# A minibinder on a Paenibacillus oxidase-family protein

The starting design is a 69-residue minibinder that lays a helix and a strand against its target, a pyridoxamine 5'-phosphate oxidase family protein from Paenibacillus. Every structure and binding effect here is computed, not measured.

Target sequence: MTETTTVLSDSLLNQLKKDPFALLHTADAKDGSPTSDAISWIWPDSNERLRFGLDARSRLIANLKEKPEVCVTLFAPGTVQSLYGHVSCVTESLEAVPFQIACYEMKIESIKDAMFHGGRLCVIPEFEITYDKRAADKLDGQVFAAIRKA

Starting design: DEEEYTDDELDLIAAAYFNMRAILDQAGIDANVYLKFRSSDGTYTFDYKIEAPDGSALYLEAVLRRRSN

Predicted complex (target, then binder):
Amino acid sequence: MTETTTVLSDSLLNQLKKDPFALLHTADAKDGSPTSDAISWIWPDSNERLRFGLDARSRLIANLKEKPEVCVTLFAPGTVQSLYGHVSCVTESLEAVPFQIACYEMKIESIKDAMFHGGRLCVIPEFEITYDKRAADKLDGQVFAAIRKA
Amino acid sequence: DEEEYTDDELDLIAAAYFNMRAILDQAGIDANVYLKFRSSDGTYTFDYKIEAPDGSALYLEAVLRRRSN
């Protein structure tokens, strides 16, 4: 693999498209404290750009508007990767979704291996849905289709 | 769980879940939200369990019904 600090490898791209899950780290809009939130509506639009959907009512919107510098943590076999960059709003309201969901885009400016020395990630985090799985699958499909079209 | 829902019902379930998340977030309440949905005779019932990190829970039932003509 060519060493580069600004583009996702093909393996990270494929992992993210197959099992979208990440931590989004932002600065709290009120006091600038670091915050972390798990997100699943994340799509690699290219190897250097990520898009993600947020409920338009999310407190993350205020954080991103106040300070657009963010970090995204990805989990993949053997590794933890930190992506750094800036976000901008693609749209305040995605089309063809059942409630208002905004779409933001991150331009990746650097990528760093965040796995601690002497370790390899052997299990990728998993989660379960806490409402109807069919409703969640349908919503996810609508959101990802809209993100890619936006 | 094994019940069949229409596309409109699936959209409503998703919207109801995220509406509750938004309400709790605006109120500053840190909790897990679980939702069960029921549909009977034109009445939709949304049963929420709102579980705090310490395991204590609140239960809310919301009912949506068509207005009579």
């Amino acid at each position: 693999m060519t060493e580069t600090t600004t583009v996702l490898s093909d393996s990270l791209l494929n992992q993210l498209k197959k099992d979208p899950f990440a931590l989004l780290h932002t600065a709290d809009a009120k006091d600038g404290s670091p915050t972390s939130d798990a997100i699943s509506w994340i799509w690699p639009d290219s190897n250097e750009r990520l898009r993600f959907g947020l409920d338009a009512r999310s407190r993350l919107i205020a954080n991103l508007k106040e300070k657009p510098e963010v970090c995204v943590t990805l989990f993949a076999p053997g590794t933890v990767q930190s992506l750094y960059g800036h976000v901008s709003c693609v749209t305040e309201s995605l089309e063809a979704v059942p409630f208002q969901i905004a779409c933001y885009e991150m331009k990746i400016e650097s990528i760093k291996d965040a796995m601690f020395h002497g370790g390899r990630l052997c299990v990728i985090p998993e989660f379960e849905i806490t409402y109807d799985k069919r409703a969640a699958d349908k919503l996810d499909g609508q959101v990802f289709a809209a993100i890619r079209k936006a | 769980d094994e019940e069949e829902y229409t596309d409109d019902e699936l959209d409503l379930i998703a919207a109801a879940y995220f509406n509750m998340r938004a309400i709790l977030d605006q109120a500053g309440i840190d909790a897990n939200v679980y939702l069960k949905f029921r549909s009977s005779d034109g009445t939709y019932t949304f049963d929420y369990k709102i579980e705090a990190p310490d395991g204590s829970a609140l239960y809310l039932e919301a009912v949506l019904r068509r207005r009579s003509n």

Along the binder's first helix, Asp7, Leu10, Asp11, Ile13 and Ala14 face a target helix bearing Arg134, Ala135, Lys138 and Leu139. Further on, binder Phe18 nestles among the target's Trp41, Phe99, Tyr131 and Leu139, while binder Asn19 and Ala22 meet target Arg57. The binder's first strand hydrogen-bonds to target Thr130 through its backbone.

All swaps are in the binder. Each mutant is built on, and compared with, the baseline, meaning the best design so far.

## The binder's first helix

Ala14 rests on the target's Leu139, and Ala22 on its Arg57. Does Ala14Tyr with Ala22Glu improve predicted binding? No, it declines sharply, and no reliable bound structure emerges. Tyrosine may be too bulky for a spot that alanine fills, but either swap could be responsible.

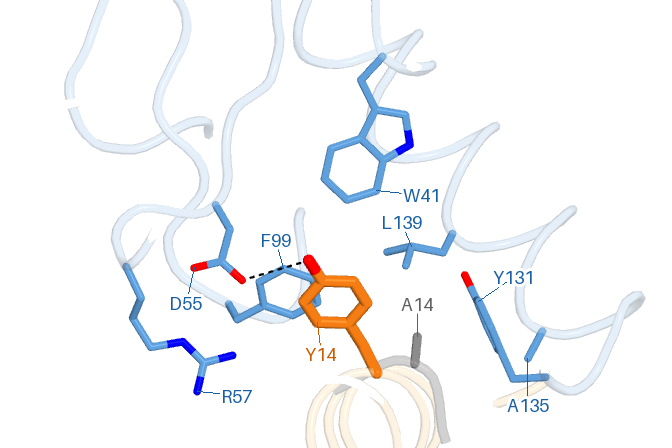
Ala14Tyr is shown near target Phe99, Tyr131, Ala135 and Leu139, with the old side chain gray, the new one orange and target residues blue. Throughout, dashed lines are the polar contacts of just the one model drawn; a bond that most other predictions lack is treated as absent in the text.

Tyr17 hydrogen-bonds to target Thr130 and leans on Tyr131, while Asp25 only grazes target Arg59. Do Tyr17Phe and Asp25Glu leave the predicted affinity unchanged? No, it increases, and this mutant becomes the baseline. Phe17 gives up the hydrogen bond but keeps its ring against Tyr131. Glu25, one carbon longer than aspartate, lies against the target's Ser58 and Arg59 and hydrogen-bonds to the Arg59 backbone. That reach plausibly helps, though the swaps are not tested separately.

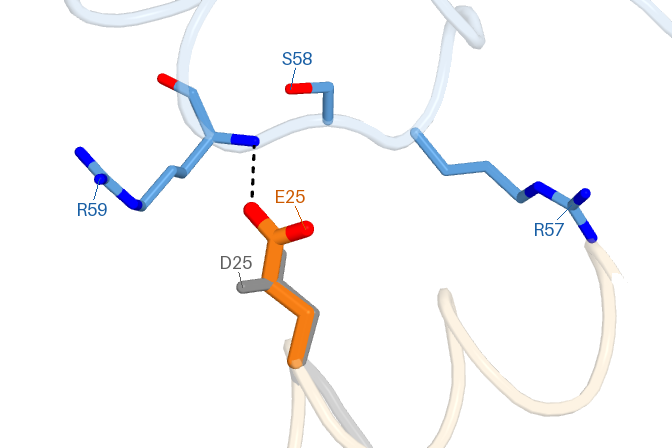
Asp25Glu is shown beside target Arg57, Ser58 and Arg59.

Asp11 touches target Pro98 and forms a salt bridge with Lys138, and Glu25 holds the Ser58–Arg59 stretch. Is the target predicted to be bound less tightly after Asp11Glu and Glu25Asp? Yes, less tightly. Asp25 has no lasting contact. Glu11 still touches Pro98 and Lys138 and adds a hydrogen bond to target Gln142, but the salt bridge passes to binder Asp7. Both swaps conserve charge, which suggests that length matters at one or both positions.

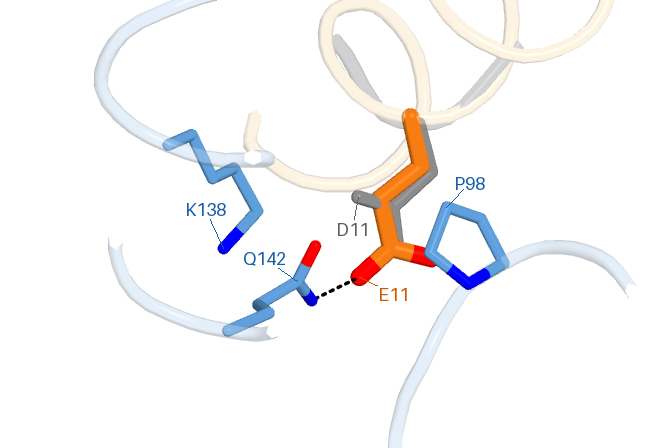
Asp11Glu is shown with target Pro98, Lys138 and Gln142.

The next mutant combines Asp11Ser, Ile13Met, Ala14Val and Phe18Tyr. In the baseline, Asp11 pairs with target Lys138, Ile13 touches Asp132 and Ala135, Ala14 meets Leu139, and Phe18 fills its pocket while its backbone bonds to Arg57. How would you characterise the predicted outcome? Binding is severely impaired. Ser11 hardly reaches Lys138, which pairs with binder Asp7 instead. Met13 and Tyr18 keep their packing partners, although the Arg57 bond goes, and Val14 now also presses on target Phe99 and Ala135. Lost charge at 11 and crowding at 14 are both plausible causes.

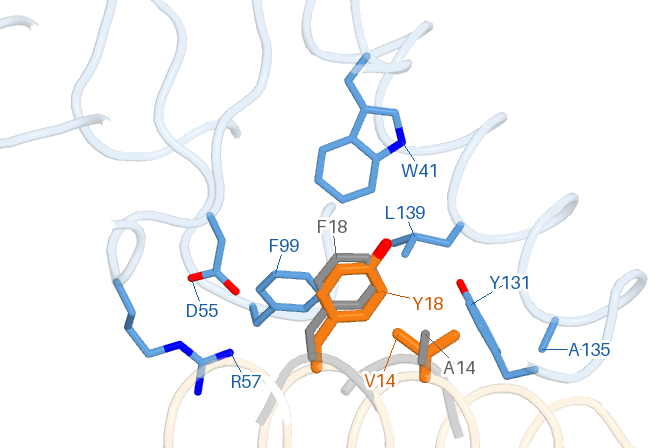
Phe18Tyr and Ala14Val are shown among target Trp41, Phe99, Tyr131, Ala135 and Leu139.

Ile13 sits against target Asp132 and Ala135, and Ala14 against Leu139. Is predicted binding lower or higher after Ile13Leu and Ala14Tyr? Lower. Leu13 touches Tyr131 and Ala135. Tyr14 spreads over Pro98, Tyr131, Ala135 and Leu139, hydrogen-bonding to the target backbone. Meanwhile binder Tyr5 and Leu10 stop packing on target Arg134, and Asp7 on Lys138. The large ring may gain its contacts by nudging the binder out of place.

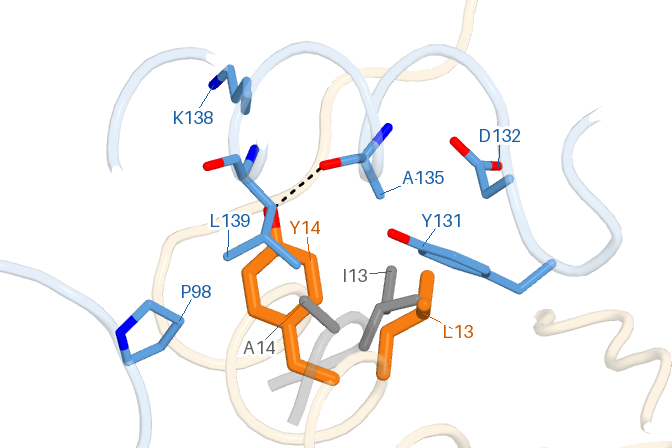
Ala14Tyr and Ile13Leu are shown with target Pro98, Tyr131, Ala135 and Leu139.

## The binder's N-terminal loop, its strand and the helix between

Glu3, in the opening loop, makes a backbone hydrogen bond with target Arg134, and Glu25 engages Ser58 and Arg59. On the strand, Tyr34 rests on target Thr130 and Leu35 pairs with it backbone to backbone. Do Glu3Tyr, Glu25His, Tyr34Asn and Leu35Thr improve predicted binding? No, it declines. The strand keeps its Thr130 contacts, but Tyr3 merely brushes Arg134, and His25 retains only packing on Arg59. Losing glutamate's grip at 25 is one likely contributor.

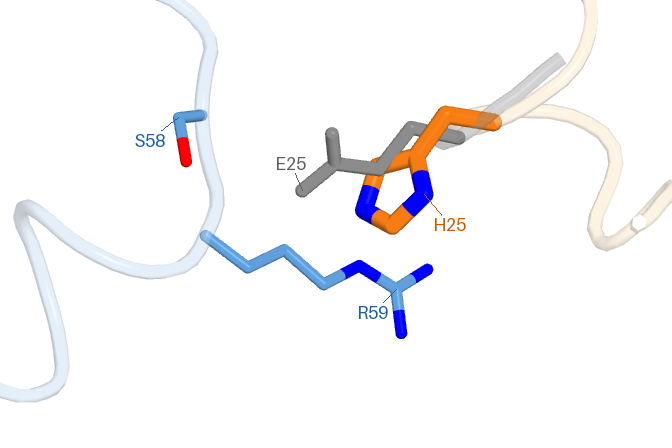
Glu25His is shown beside target Ser58 and Arg59.

Glu3 bonds to target Arg134, and Asp11 pairs with Lys138. Do Glu3Ser and Asp11Ile leave the predicted affinity intact? No, it drops. Ser3 scarcely meets Arg134. Ile11 packs on Pro98 and Lys138 but has no charge to offer the lysine. Binder Asp7 again takes over the salt bridge, apparently without making up the loss.

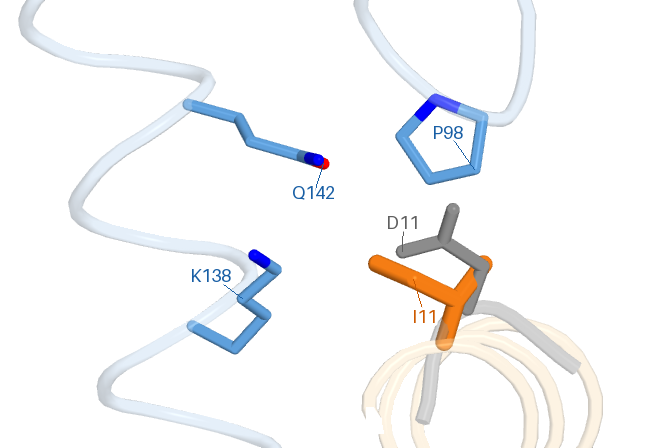
Asp11Ile is shown with target Pro98, Lys138 and Gln142.

Tyr5 lies on target Asp132 and Arg134, Ile13 on Asp132 and Ala135, Phe18 in its pocket, and Leu35 along Thr130. Is binding predicted to loosen after Tyr5Trp, Ile13Phe, Phe18Val and Leu35Tyr? Yes, greatly, and the binder finds no dependable placement. Valine probably underfills the pocket, though the larger rings introduced elsewhere could also interfere.

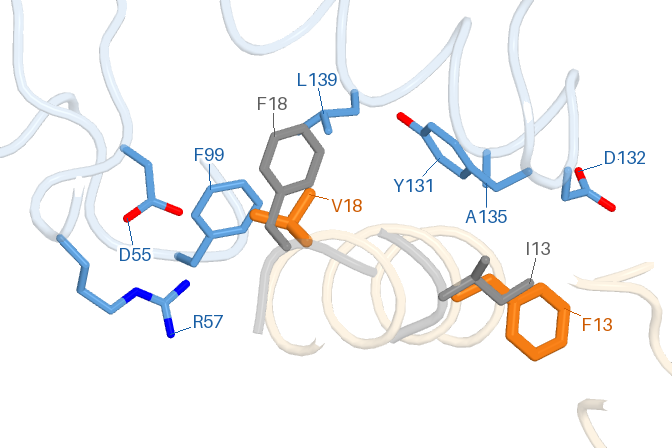
Phe18Val and Ile13Phe are shown near target Phe99, Tyr131, Asp132, Ala135 and Leu139.

Tyr34 and Leu35 both meet target Thr130. What is the predicted outcome of Tyr34Phe with Leu35Met? Binding is essentially unchanged, so the baseline stays. Phe34 still rests on Thr130, and Met35 keeps the backbone pairing while also touching target Tyr131. The hydroxyl at 34 seems dispensable, and a backbone bond can survive a change of side chain.

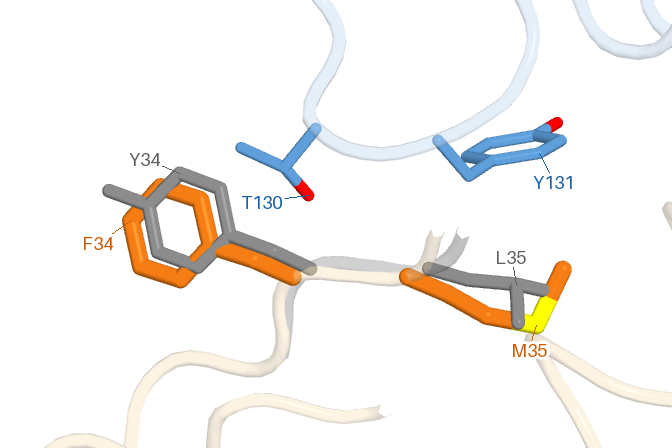
Leu35Met and Tyr34Phe are shown beside target Thr130 and Tyr131.

Tyr5 covers target Asp132 and Arg134, and Leu10 touches Arg134, Ala135 and Lys138. Phe18 occupies the pocket, and Asn19 hydrogen-bonds to target Arg57. Is predicted binding lower or higher after Tyr5His, Leu10Phe, Phe18Val and Asn19Tyr? Much lower. His5 barely reaches its partners, Phe10 loses Lys138, and Tyr19 leans on Arg57 without the hydrogen bond. Val18 touches only Asp55 and Phe99, leaving Trp41, Tyr131 and Leu139 behind. That fits a need for a ring here, although the other losses may share the blame.

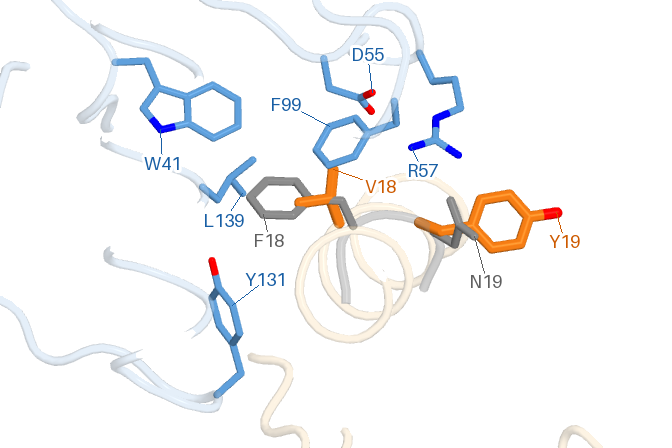
Phe18Val and Asn19Tyr are shown with target Trp41, Asp55, Arg57, Phe99, Tyr131 and Leu139.

Glu3 bonds to target Arg134, Asp7 lies against Lys138, and Tyr34 and Leu35 flank Thr130. Does a mutant carrying Glu3Gln, Asp7Leu, Tyr34Leu and Leu35Lys improve predicted binding? No, it declines steeply, with no trustworthy complex to inspect. Removing acids beside a basic patch of the target may hurt, but the strand swaps cannot be ruled out.

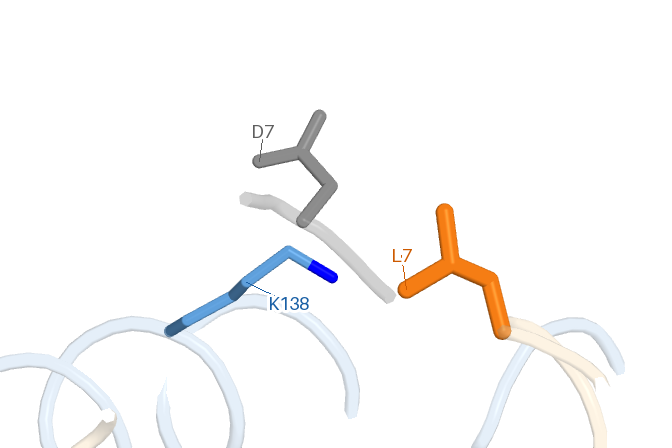
Asp7Leu is shown near target Lys138, with the mutant overlaid on the baseline's pose.

## Around the target's aromatic pocket

Phe18 sits among target Trp41, Phe99, Tyr131 and Leu139, and Tyr34 rests on Thr130. Do Phe18Tyr and Tyr34Phe leave the predicted affinity intact? Yes, it is about the same, and the baseline is kept. Both rings retain their packing partners, though the backbone bond from 18 to target Arg57 disappears. The pocket seems to accept a hydroxyl, so the earlier severe loss involving Phe18Tyr more likely stems from the accompanying swaps.

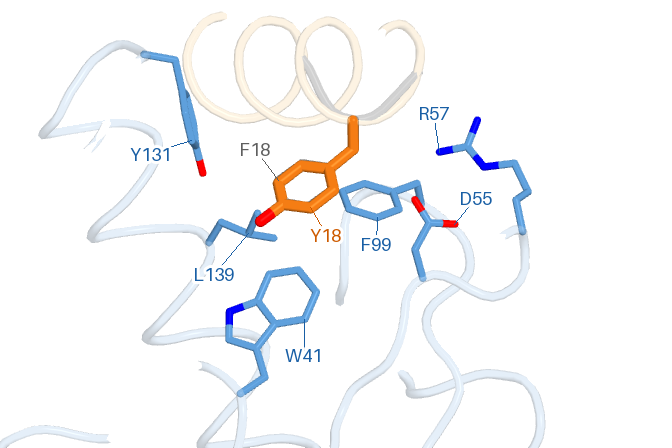
Phe18Tyr is shown among target Trp41, Phe99, Tyr131 and Leu139.

Ala15 grazes target Pro98 and Phe99, and Asn19 hydrogen-bonds to Arg57. Is the target predicted to be held less tightly after Ala15Val and Asn19Lys? No, about equally tightly, and neither swap is kept. Val15 settles on Pro98, while Lys19 hardly touches Arg57, as suits two positive charges. Either both changes matter little or they offset each other.

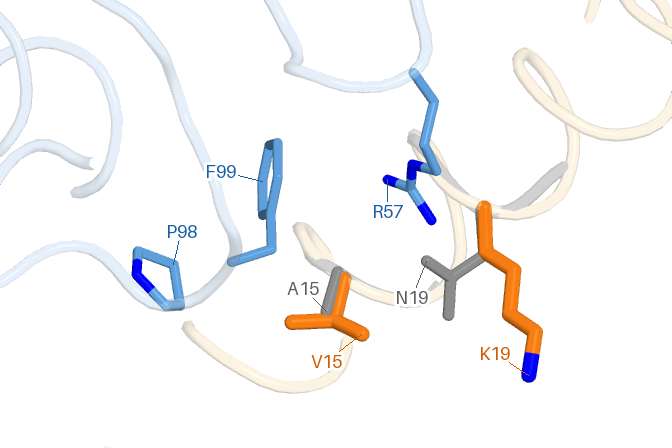
Ala15Val and Asn19Lys are shown with target Arg57, Pro98 and Phe99.

Tyr5 lies on target Asp132 and Arg134, Asp7 touches Lys138, Asp11 pairs with that lysine, and Phe18 fills the pocket. How would you describe predicted binding after Tyr5Met, Asp7Glu, Asp11Leu and Phe18Trp? It is impaired. Met5 makes only faint contact, and Leu11 packs on Pro98, Lys138 and Gln142 while Glu7 supplies the salt bridge. Trp18 stays in the pocket, reaching target Asp55 and hydrogen-bonding to Tyr131. No swap is isolated, but a bridge from position 7 again seems a poor substitute for one from Asp11.

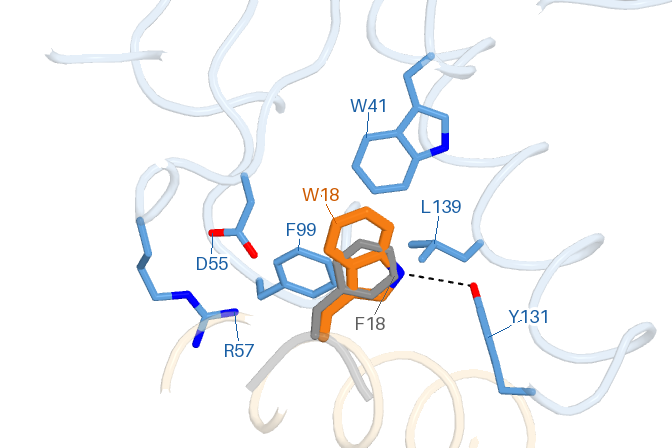
Phe18Trp is shown with target Trp41, Asp55, Phe99, Tyr131 and Leu139.

## The rim of the interface

Glu3 and Val33 make backbone hydrogen bonds with target Arg134 and Thr130, respectively. Is predicted binding lower or higher after Glu3Lys and Val33Met? Neither; it is essentially the same, and the baseline stands. Met33 preserves its bond, while Lys3 only skims Arg134. Since even a charge reversal is tolerated, position 3 probably contributes little to the earlier losses.

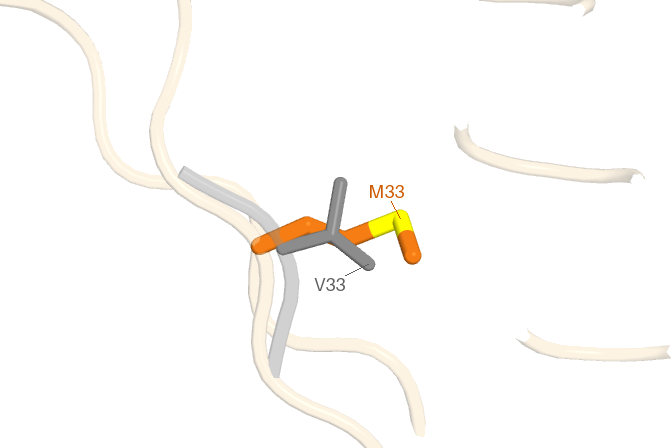
Val33Met is shown with no target residue close enough to be drawn.

Glu4 grazes target Arg134, Ala15 grazes Pro98 and Phe99, and the strand's Asn32 and Ser39 have no lasting target contact. Do Glu4Val, Ala15Thr, Asn32Thr and Ser39Lys improve predicted binding? Yes, and all are carried forward. Val4 and Lys39 make no steady contact, Thr15 still only brushes Pro98 and Phe99, and Thr32 just reaches target Thr130. These contacts do not explain the gain. Threonine favors strands, so Thr32 might steady the binder's fold, but that is conjecture.

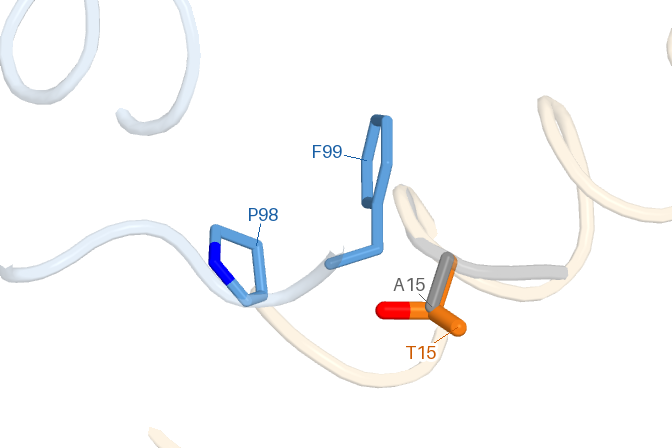
Ala15Thr is shown beside target Pro98 and Phe99.

## What the target wants

The best design overall carries Glu4Val, Ala15Thr, Tyr17Phe, Asp25Glu, Asn32Thr and Ser39Lys. It is predicted to bind better than the start, with a confidently modelled interface that also includes a salt bridge from binder Glu2 to target Arg134.

Final design: DEEVYTDDELDLIATAFFNMRAILEQAGIDATVYLKFRKSDGTYTFDYKIEAPDGSALYLEAVLRRRSN

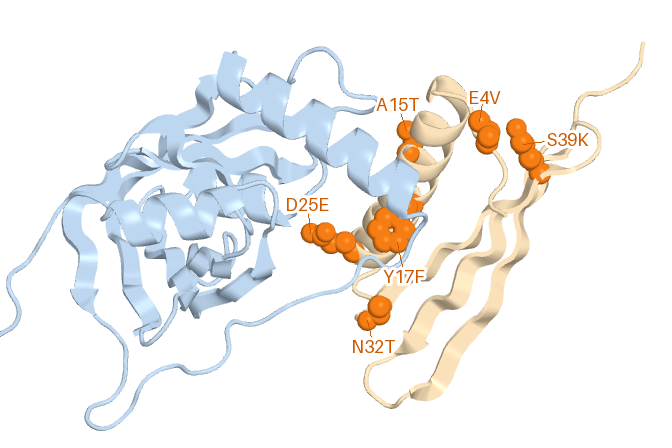
The whole final complex is shown with the target pale blue, the binder pale orange and side chains that differ from the start as orange spheres.

The predictions favor a phenylalanine-sized ring at binder position 18, among the target's Trp41, Phe99, Tyr131 and Leu139, with tyrosine tolerated. They favor small Ala14 against Leu139, with Leu10 and Ile13 packing on the same target helix and Phe17 on Tyr131. The preferred acids are a short Asp11 for target Lys138 and a longer Glu25 for Ser58 and Arg59. Binder Tyr5 and Asp7 are worth keeping beside Arg134 and Lys138. Binder residues 33 to 35 should preserve their backbone bonds to target Thr130, but they accept some side-chain changes, as do positions 3, 15 and 19.

The predictions argue against enlarging Ala14, replacing Asp11 or Glu25, and putting valine or tryptophan at 18. Each of these swaps comes in combination with others, so the warnings rest on patterns across mutants and not on isolated effects.